The target, a gpW family protein from Candidatus Vondammii sp. HM_W22: MDCTTRLAEAKTALHNLQMGESIVNVSYNGRLTTYTPADIDKLSAYISRLGVECDESSTGSGRRGAIMFRG

The starting antibody Fv: VH: EVQLVQSGAEVKKPGASVKVSCKASGYTFTSYFIYWVRQAPGQGLEWIGEIVTSNGKTNFNEKFKSRATLTVDTSTSTAYLELSSLRSEDTAVYYCARGYLMRYWGQGTLVTVSS VL: DIQMTQSPSSLSASVGDRVTITCKASQNVKDNLAWFQQKPGKAPKGLIYSASRLQSGVPSRFSGSGSGTDFTLTISSLQPEDFATYYCQQNLYLSLTFGQGTKVEIK

Predicted structure:
């Protein structure tokens, strides 16, 4: 499952918890992780981390040209 | 280099539809969301919606959900916004932006709705 | 629906001034807060993501702070190119929202 699909799923799960669902499931590597309202902070942290990851994965941080260092 | 190049300005009458294109280059198109944002003259930024480019899943600002359509053509790396039943208050510059961080933006497309 | 409220709506400042802009979220957005700069006739440009992290190529005079609901953008020494409108934005929830903007003008 690609990064942007995982991010969309996680944001939907957070929305459903905030709308009053007792539990939500988020897929990760073929497994379901269960979140409850007590886990809103964990899910929020996951979304934040995943959002940054998705933006960095294909373009990456810029690599400079070869840099020579002497100690 | 990442680029988002949008289609040109449009003039429309009330009740018409407009379709704005956003052609992406310099990266793997299906790896990032495309967001659509508009800005009415003298006003702030207003989110319209987003599309997952790998599978077409969309999410909209509720204000636009009944009139906006987002699509992608992965063979041309192009995203599209269609807005129907245009009103004068839809006059705005429409932007596409790439990725969760919205780091790269198109140049904007002015859509003018007037009688 | 989450609302992002910026203060002030506009301000006048001189080159060299320290400028502080605040953004208040109606709900906890954790650190999912970004700041954008927009000059007239141009697309917005990202400055800060994750509340306090500088986007690549953004001068170090820009900094962001805060978490949860209260956030601040600071320009430590205003430069001529910094006269612009600044927007905060959250992207934690399904409904992505921008603040109403803060216009920084020449005094």
């Amino acid at each position: 499952m690609d990064c942007t699909t995982r991010l969309a799923e996680a944001k939907t799960a957070l929305h459903n918890l905030q709308m009053g669902e007792s539990i939500v499931n988020v897929s990760y590597n073929g497994r379901l992780t269960t979140y409850t309202p007590a886990d809103i902070d964990k899910l929020s942290a996951y979304i934040s981390r995943l959002g940054v990851e998705c933006d960095e994965s294909s373009t990456g941080s810029g690599r400079r040209g070869a840099i020579m260092f002497r100690g | 280099e990442v680029q988002l190049v949008q289609s040109g300005a449009e003039v429309k009458k009330p009740g018409a539809s407009v379709k704005v294109s956003c052609k992406a280059s310099g990266y793997t198109f299906t790896s990032y969301f495309i967001y659509w944002v508009r800005q009415a003259p003298g006003q702030g930024l207003e989110w319209i919606g987003e599309i997952v480019t790998s599978n077409g899943k969309t999410n909209f600002n509720e204000k636009f959900k009944s009139r906006a359509t987002l699509t992608v053509d992965t063979s041309t790396s192009t995203a599209y916004l269609e807005l129907s039943s245009l009103r004068s208050e839809d006059t705005a510059v429409y932007y596409c932006a790439r990725g969760y961080l919205m780091r790269y933006w198109g140049q904007g497309t002015l859509v003018t709705v007037s009688s | 629906d989450i609302q992002m409220t910026q203060s002030p709506s506009s301000l006048s400042a001189s080159v060299g001034d320290r400028v502080t802009i605040t953004c208040k979220a109606s709900q906890n957005v954790k650190d999912n807060l970004a700041w954008f700069q927009q000059k007239p006739g141009k697309a917005p440009k990202g400055l800060i993501y994750s509340a306090s992290r500088l986007q690549s190529g953004v001068p170090s005079r820009f900094s962001g702070s805060g978490s949860g609901t209260d956030f601040t953008l600071t320009i430590s020494s205003l430069q001529p190119e910094d006269f612009a409108t600044y927007y905060c934005q959250q992207n934690l929830y399904l409904s992505l929202t921008f603040g109403q903007g803060t216009k920084v003008e020449i005094k």

The site is mostly helical, spanning Asp2 to Gln18 and Asp41 to Thr59. Binder residues carry HC (heavy chain) or LC (light chain), numbered sequentially along each chain; unprefixed residues are the target's. Every structure and outcome here is computed, not measured. Each round is compared with the baseline, the best design so far.

Problem: LC Tyr49, in the framework, packs against Val52. The claim is that LC Tyr49Glu would impair recognition. True?

Solution: Not true; predicted recognition stays steady. The glutamate gives up Val52 and sits near the like-charged Glu56, so this spot seems to matter little. The baseline stands.

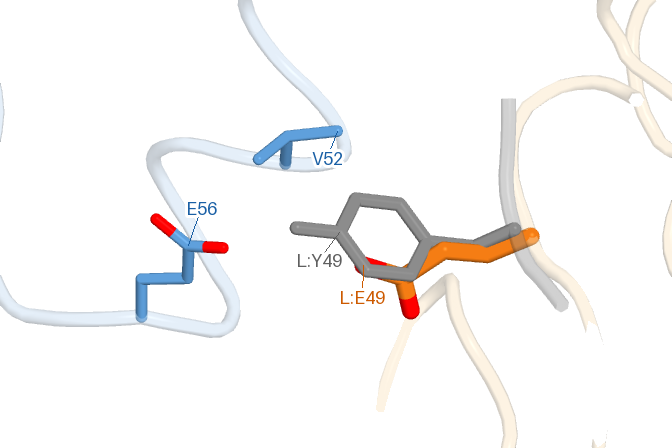
LC Tyr49Glu near Val52 and Glu56, with the old side chain gray, the new orange and target residues blue. Here and below, any dashes link polar atoms that lie close in one sampled model; the text follows the consensus of the predictions, so the two can differ.

Problem: HC Gly99 grazes Asp55, and LC Asn91 hydrogen-bonds to Lys11. Would HC Gly99Arg + LC Asn91Arg hurt binding?

Solution: Yes, it is predicted to hurt, and no reliable pose emerges. Crowding at HC 99 or repulsion from Lys11 could be responsible; both substitutions are dropped.

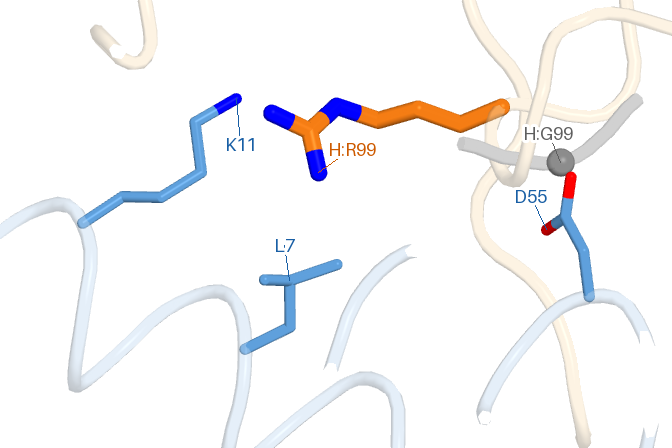
HC Gly99Arg overlaid on the earlier pose, with Leu7, Lys11 and Asp55.

Problem: HC Leu101 rests on Asp55 and hydrogen-bonds to it through the backbone. What happens with HC Leu101Tyr?

Solution: Predicted binding improves, giving a new baseline. The backbone bond survives, and the ring packs on Gly51, whose lack of a side chain probably leaves room for a flat aromatic.

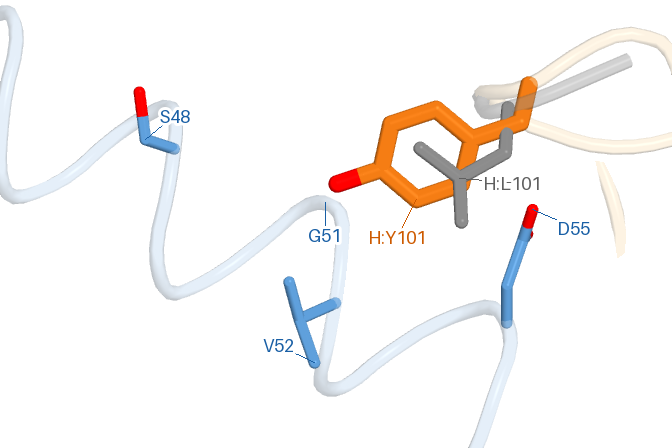
HC Leu101Tyr with Ser48, Gly51, Val52 and Asp55.

Problem: HC Gly99 only brushes Asp55. HC Gly99Ser would impair recognition: true or false?

Solution: True, and severely, in the prediction, so glycine stays. The model finds no trustworthy pose. With even serine poorly tolerated, the loop may need glycine's small size or backbone freedom.

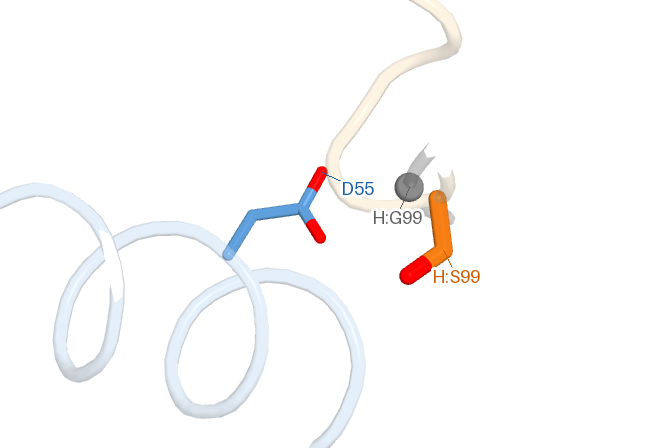
HC Gly99Ser overlaid on the earlier pose, beside Asp55.

Problem: HC Glu50 forms a salt bridge with Lys11. Would HC Glu50Tyr hurt how the binder sticks?

Solution: Yes, binding is expected to weaken, and glutamate remains. The pose becomes uncertain, plausibly because a bulky neutral ring cannot replace Lys11's charge partner.

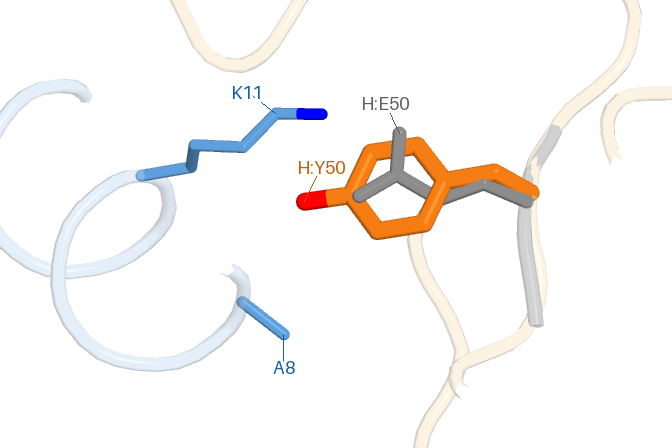
HC Glu50Tyr overlaid on the earlier pose, with Ala8 and Lys11.

Problem: HC Phe33 lies against Leu7 and Ala8. What happens if we go with HC Phe33Tyr?

Solution: Modelled binding gets weaker, so phenylalanine stays. No dependable pose is found; perhaps this nonpolar patch offers the added hydroxyl neither room nor a partner.

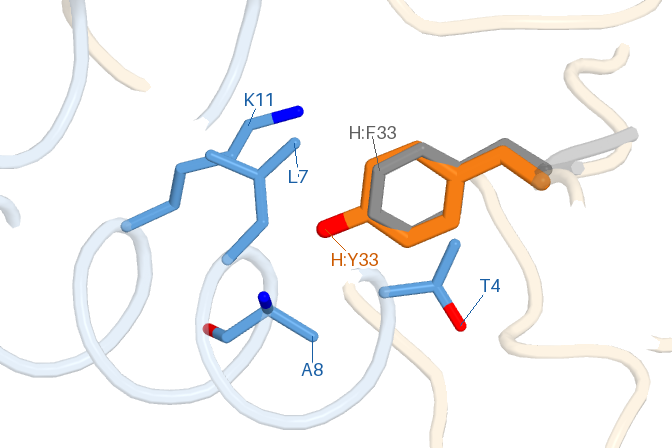
HC Phe33Tyr with Thr4, Leu7, Ala8 and Lys11.

Problem: LC Gln55 makes no lasting target contact. LC Gln55Ala would impair recognition. True?

Solution: Not true; computed recognition holds steady, as does the baseline. Alanine makes no lasting contact either. Elsewhere, LC Tyr49 gains packing on Glu56 while LC Asn32 loses its hydrogen bond to Ser48.

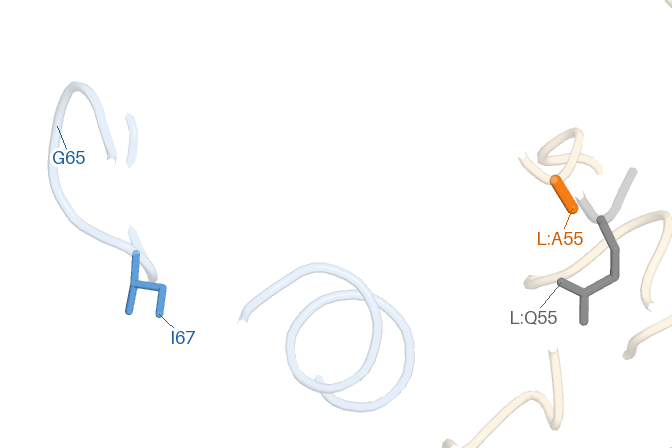
LC Gln55Ala, shown with Gly65 and Ile67.

Problem: LC Lys30 packs on Asp41 and Ser44 and forms a salt bridge with Asp41. Would LC Lys30Tyr hurt?

Solution: No, it should actually help, by the prediction, and it joins the baseline. Tyrosine loses the salt bridge but packs on both residues. A broad, rigid ring may cover this surface better than a flexible lysine.

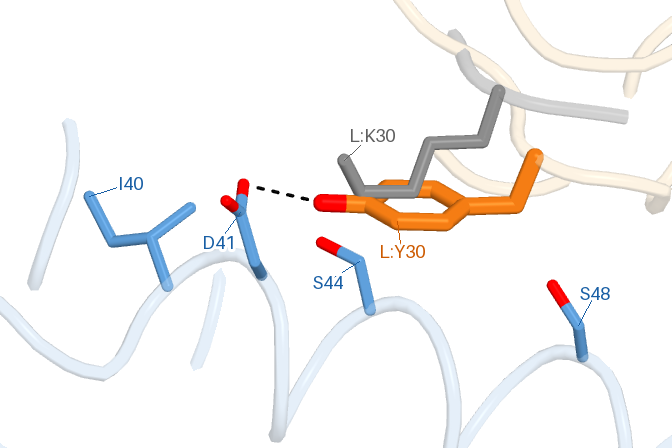
LC Lys30Tyr with Ile40, Asp41, Ser44 and Ser48.

Problem: HC Tyr32 packs on Asp55 and Ser58 and hydrogen-bonds to Ser58's side chain and backbone. What does HC Tyr32Asn do to binding?

Solution: Little is predicted to change, and tyrosine stays. Asparagine merely grazes Thr4 and Ser58, and LC Leu92 slips off Ser44 and Ile47. Neighbours may compensate: HC Tyr27 packs on Ser58 and Thr59, and HC Arg98 hydrogen-bonds to Ser58.

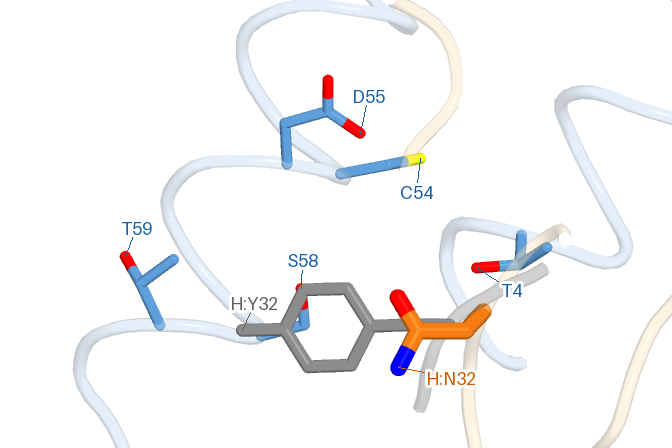
HC Tyr32Asn with Thr4, Asp55, Ser58 and Thr59.

Problem: HC Tyr32 still holds Asp55 and Ser58. HC Tyr32Ile would impair recognition. True?

Solution: Not true; predicted recognition is about level, leaving the baseline alone. Isoleucine packs on Ser58, and LC Leu92 again loses Ser44 and Ile47. New hydrogen bonds, from HC Ser31 to Asp2 and Thr4 and from HC Tyr101 to Ser48's backbone, may offset the losses.

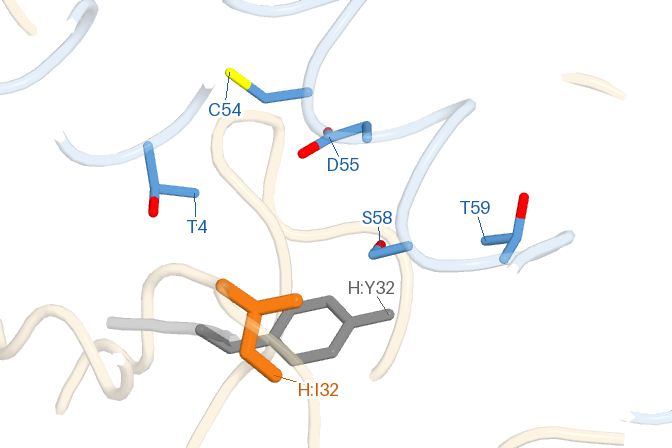
HC Tyr32Ile with Thr4, Asp55, Ser58 and Thr59.

Problem: LC Leu92 nestles against Leu14, Ser44 and Ile47. Would LC Leu92Thr hurt binding?

Solution: Yes, it is predicted to hurt badly, and leucine is retained. Threonine hardly reaches Leu14 and Ile47, and is probably too short and polar to fill this hydrophobic patch.

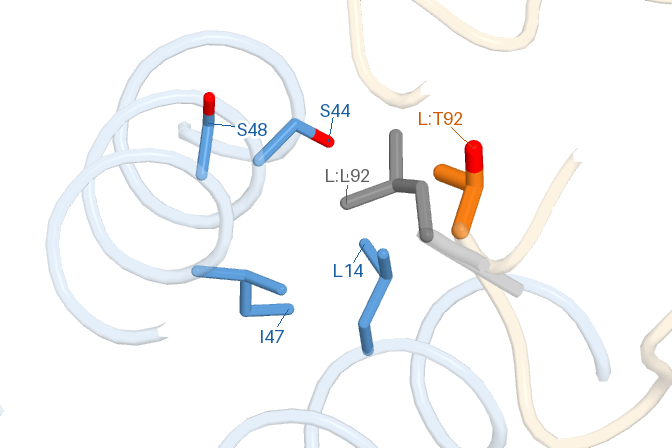
LC Leu92Thr with Leu14, Ser44, Ile47 and Ser48.

Problem: HC Tyr100 packs on Leu7, Lys11 and Gly51, its backbone bonded to Asp55; LC Asp31 skims Ser48. What happens with HC Tyr100Ser + LC Asp31Glu?

Solution: Computed binding weakens, so neither is kept. Serine adds hydrogen bonds to Asp55 and Gly51's backbone but abandons Leu7 and Lys11, while glutamate still only skims Ser48. The HC Glu50 salt bridge and HC Tyr32's bonds to Ser58 also vanish. Lost ring packing is a plausible cause, though neither substitution is tested alone.

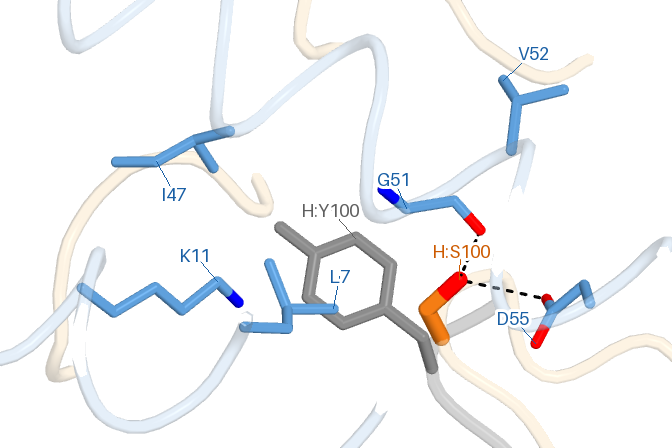
HC Tyr100Ser with Leu7, Lys11, Gly51 and Asp55.

Problem: HC Tyr32 leans on Asp55 and bonds to Ser58. HC Tyr32His would impair recognition. True?

Solution: Not true; recognition is predicted to improve, and the baseline takes histidine. It keeps the Asp55 packing and hydrogen-bonds to Cys54's backbone, which the smaller polar ring may be well placed to reach. Meanwhile LC Asn32 gains packing on Ser48, and HC Tyr101 loses Gly51 and Val52.

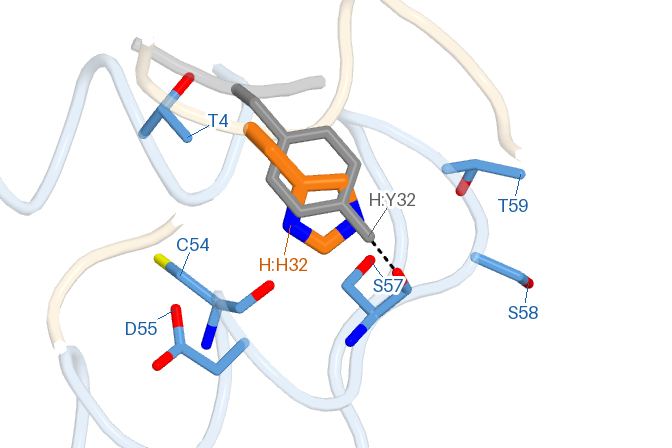
HC Tyr32His with Cys54, Asp55 and Ser58.

Problem: LC Asn32 packs on and hydrogen-bonds to Ser48, and LC Leu92 covers Leu14, Ser44 and Ile47. Would LC Asn32Glu + LC Leu92Arg hurt?

Solution: Yes, the predicted loss is large, and both are discarded. No convincing pose remains. Burying charges by a largely hydrophobic patch is probably costly, but we cannot apportion the blame.

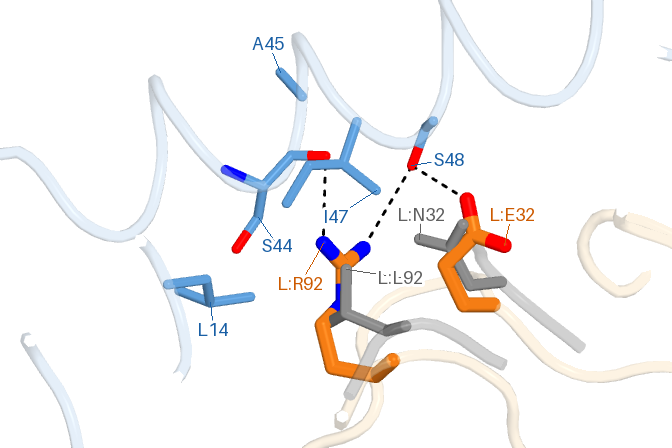
LC Asn32Glu + LC Leu92Arg with Leu14, Ser44, Ile47 and Ser48.

Problem: HC Tyr101 now holds just its backbone bond to Asp55, and LC Asn32 packs on and bonds to Ser48. What happens with HC Tyr101His + LC Asn32Ile?

Solution: Predicted binding improves, and both enter the baseline. Histidine packs on Gly51 and Val52 and adds a side-chain hydrogen bond to Asp55; isoleucine trades the Ser48 bond for packing on Ile47 and Ser48. LC Tyr93 gains a backbone bond to Lys11, while HC Phe33 loses Ala8. Either substitution, or both, could explain the gain.

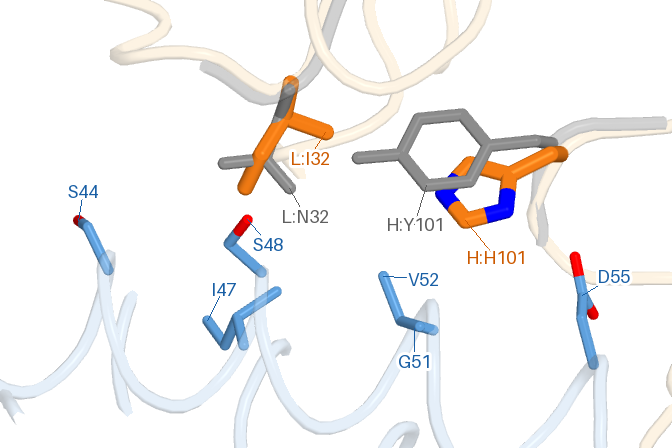
HC Tyr101His + LC Asn32Ile with Ile47, Ser48, Gly51, Val52 and Asp55.

Problem: HC His32 bonds to Cys54's backbone and packs on Asp55. Reverting with HC His32Tyr would impair recognition. True?

Solution: Not true; modelled recognition stays steady, and histidine remains. Tyrosine packs on Asp55 and Ser58 and hydrogen-bonds to Ser58. Histidine's earlier advantage seems to depend on the surrounding residues.

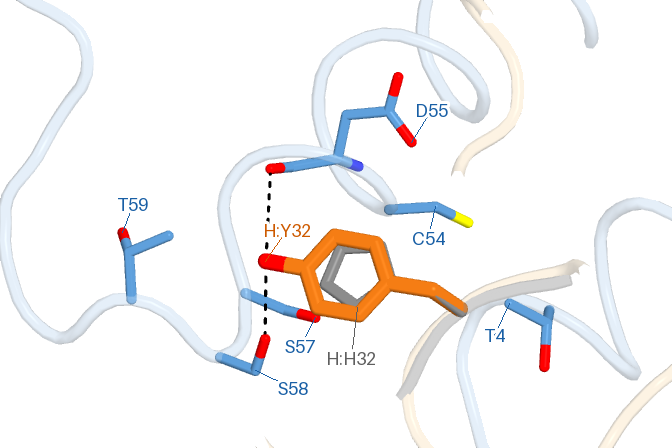
HC His32Tyr with Cys54, Asp55 and Ser58.

The best design carries HC Tyr32His + HC Leu101His + LC Lys30Tyr + LC Asn32Ile. It is predicted to bind far better than the start, with a confidently modelled interface: VH: EVQLVQSGAEVKKPGASVKVSCKASGYTFTSHFIYWVRQAPGQGLEWIGEIVTSNGKTNFNEKFKSRATLTVDTSTSTAYLELSSLRSEDTAVYYCARGYHMRYWGQGTLVTVSS VL: DIQMTQSPSSLSASVGDRVTITCKASQNVYDILAWFQQKPGKAPKGLIYSASRLQSGVPSRFSGSGSGTDFTLTISSLQPEDFATYYCQQNLYLSLTFGQGTKVEIK

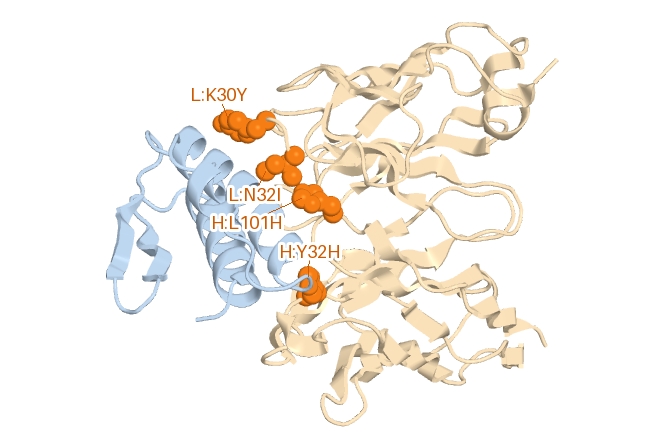
The final complex, target pale blue and binder pale orange, with side chains that differ from the start as orange spheres.

What does this target want? The predictions favor hydrophobic cover for its helices: phenylalanine at HC 33 and tyrosine at HC 100 over Leu7, and leucine at LC 92 on Leu14 and Ile47, with isoleucine alongside at LC 32. They favor polar rings at HC 101, by Gly51 and Asp55, and at LC 30, where the final tyrosine also hydrogen-bonds to Asp41. Asp55 takes backbone bonds from HC 100 and 101, while Lys11 suits asparagine at LC 91 and glutamate at HC 50, although that salt bridge is absent from the final model. HC 32, LC 49 and LC 55 appear tolerant.

The predictions argue against a side chain at HC 99, a hydroxyl on HC Phe33, and shortening LC Leu92. Less certainly, since these come from paired substitutions, they discourage removing the HC Tyr100 ring or placing charges beside Leu14 and Ile47.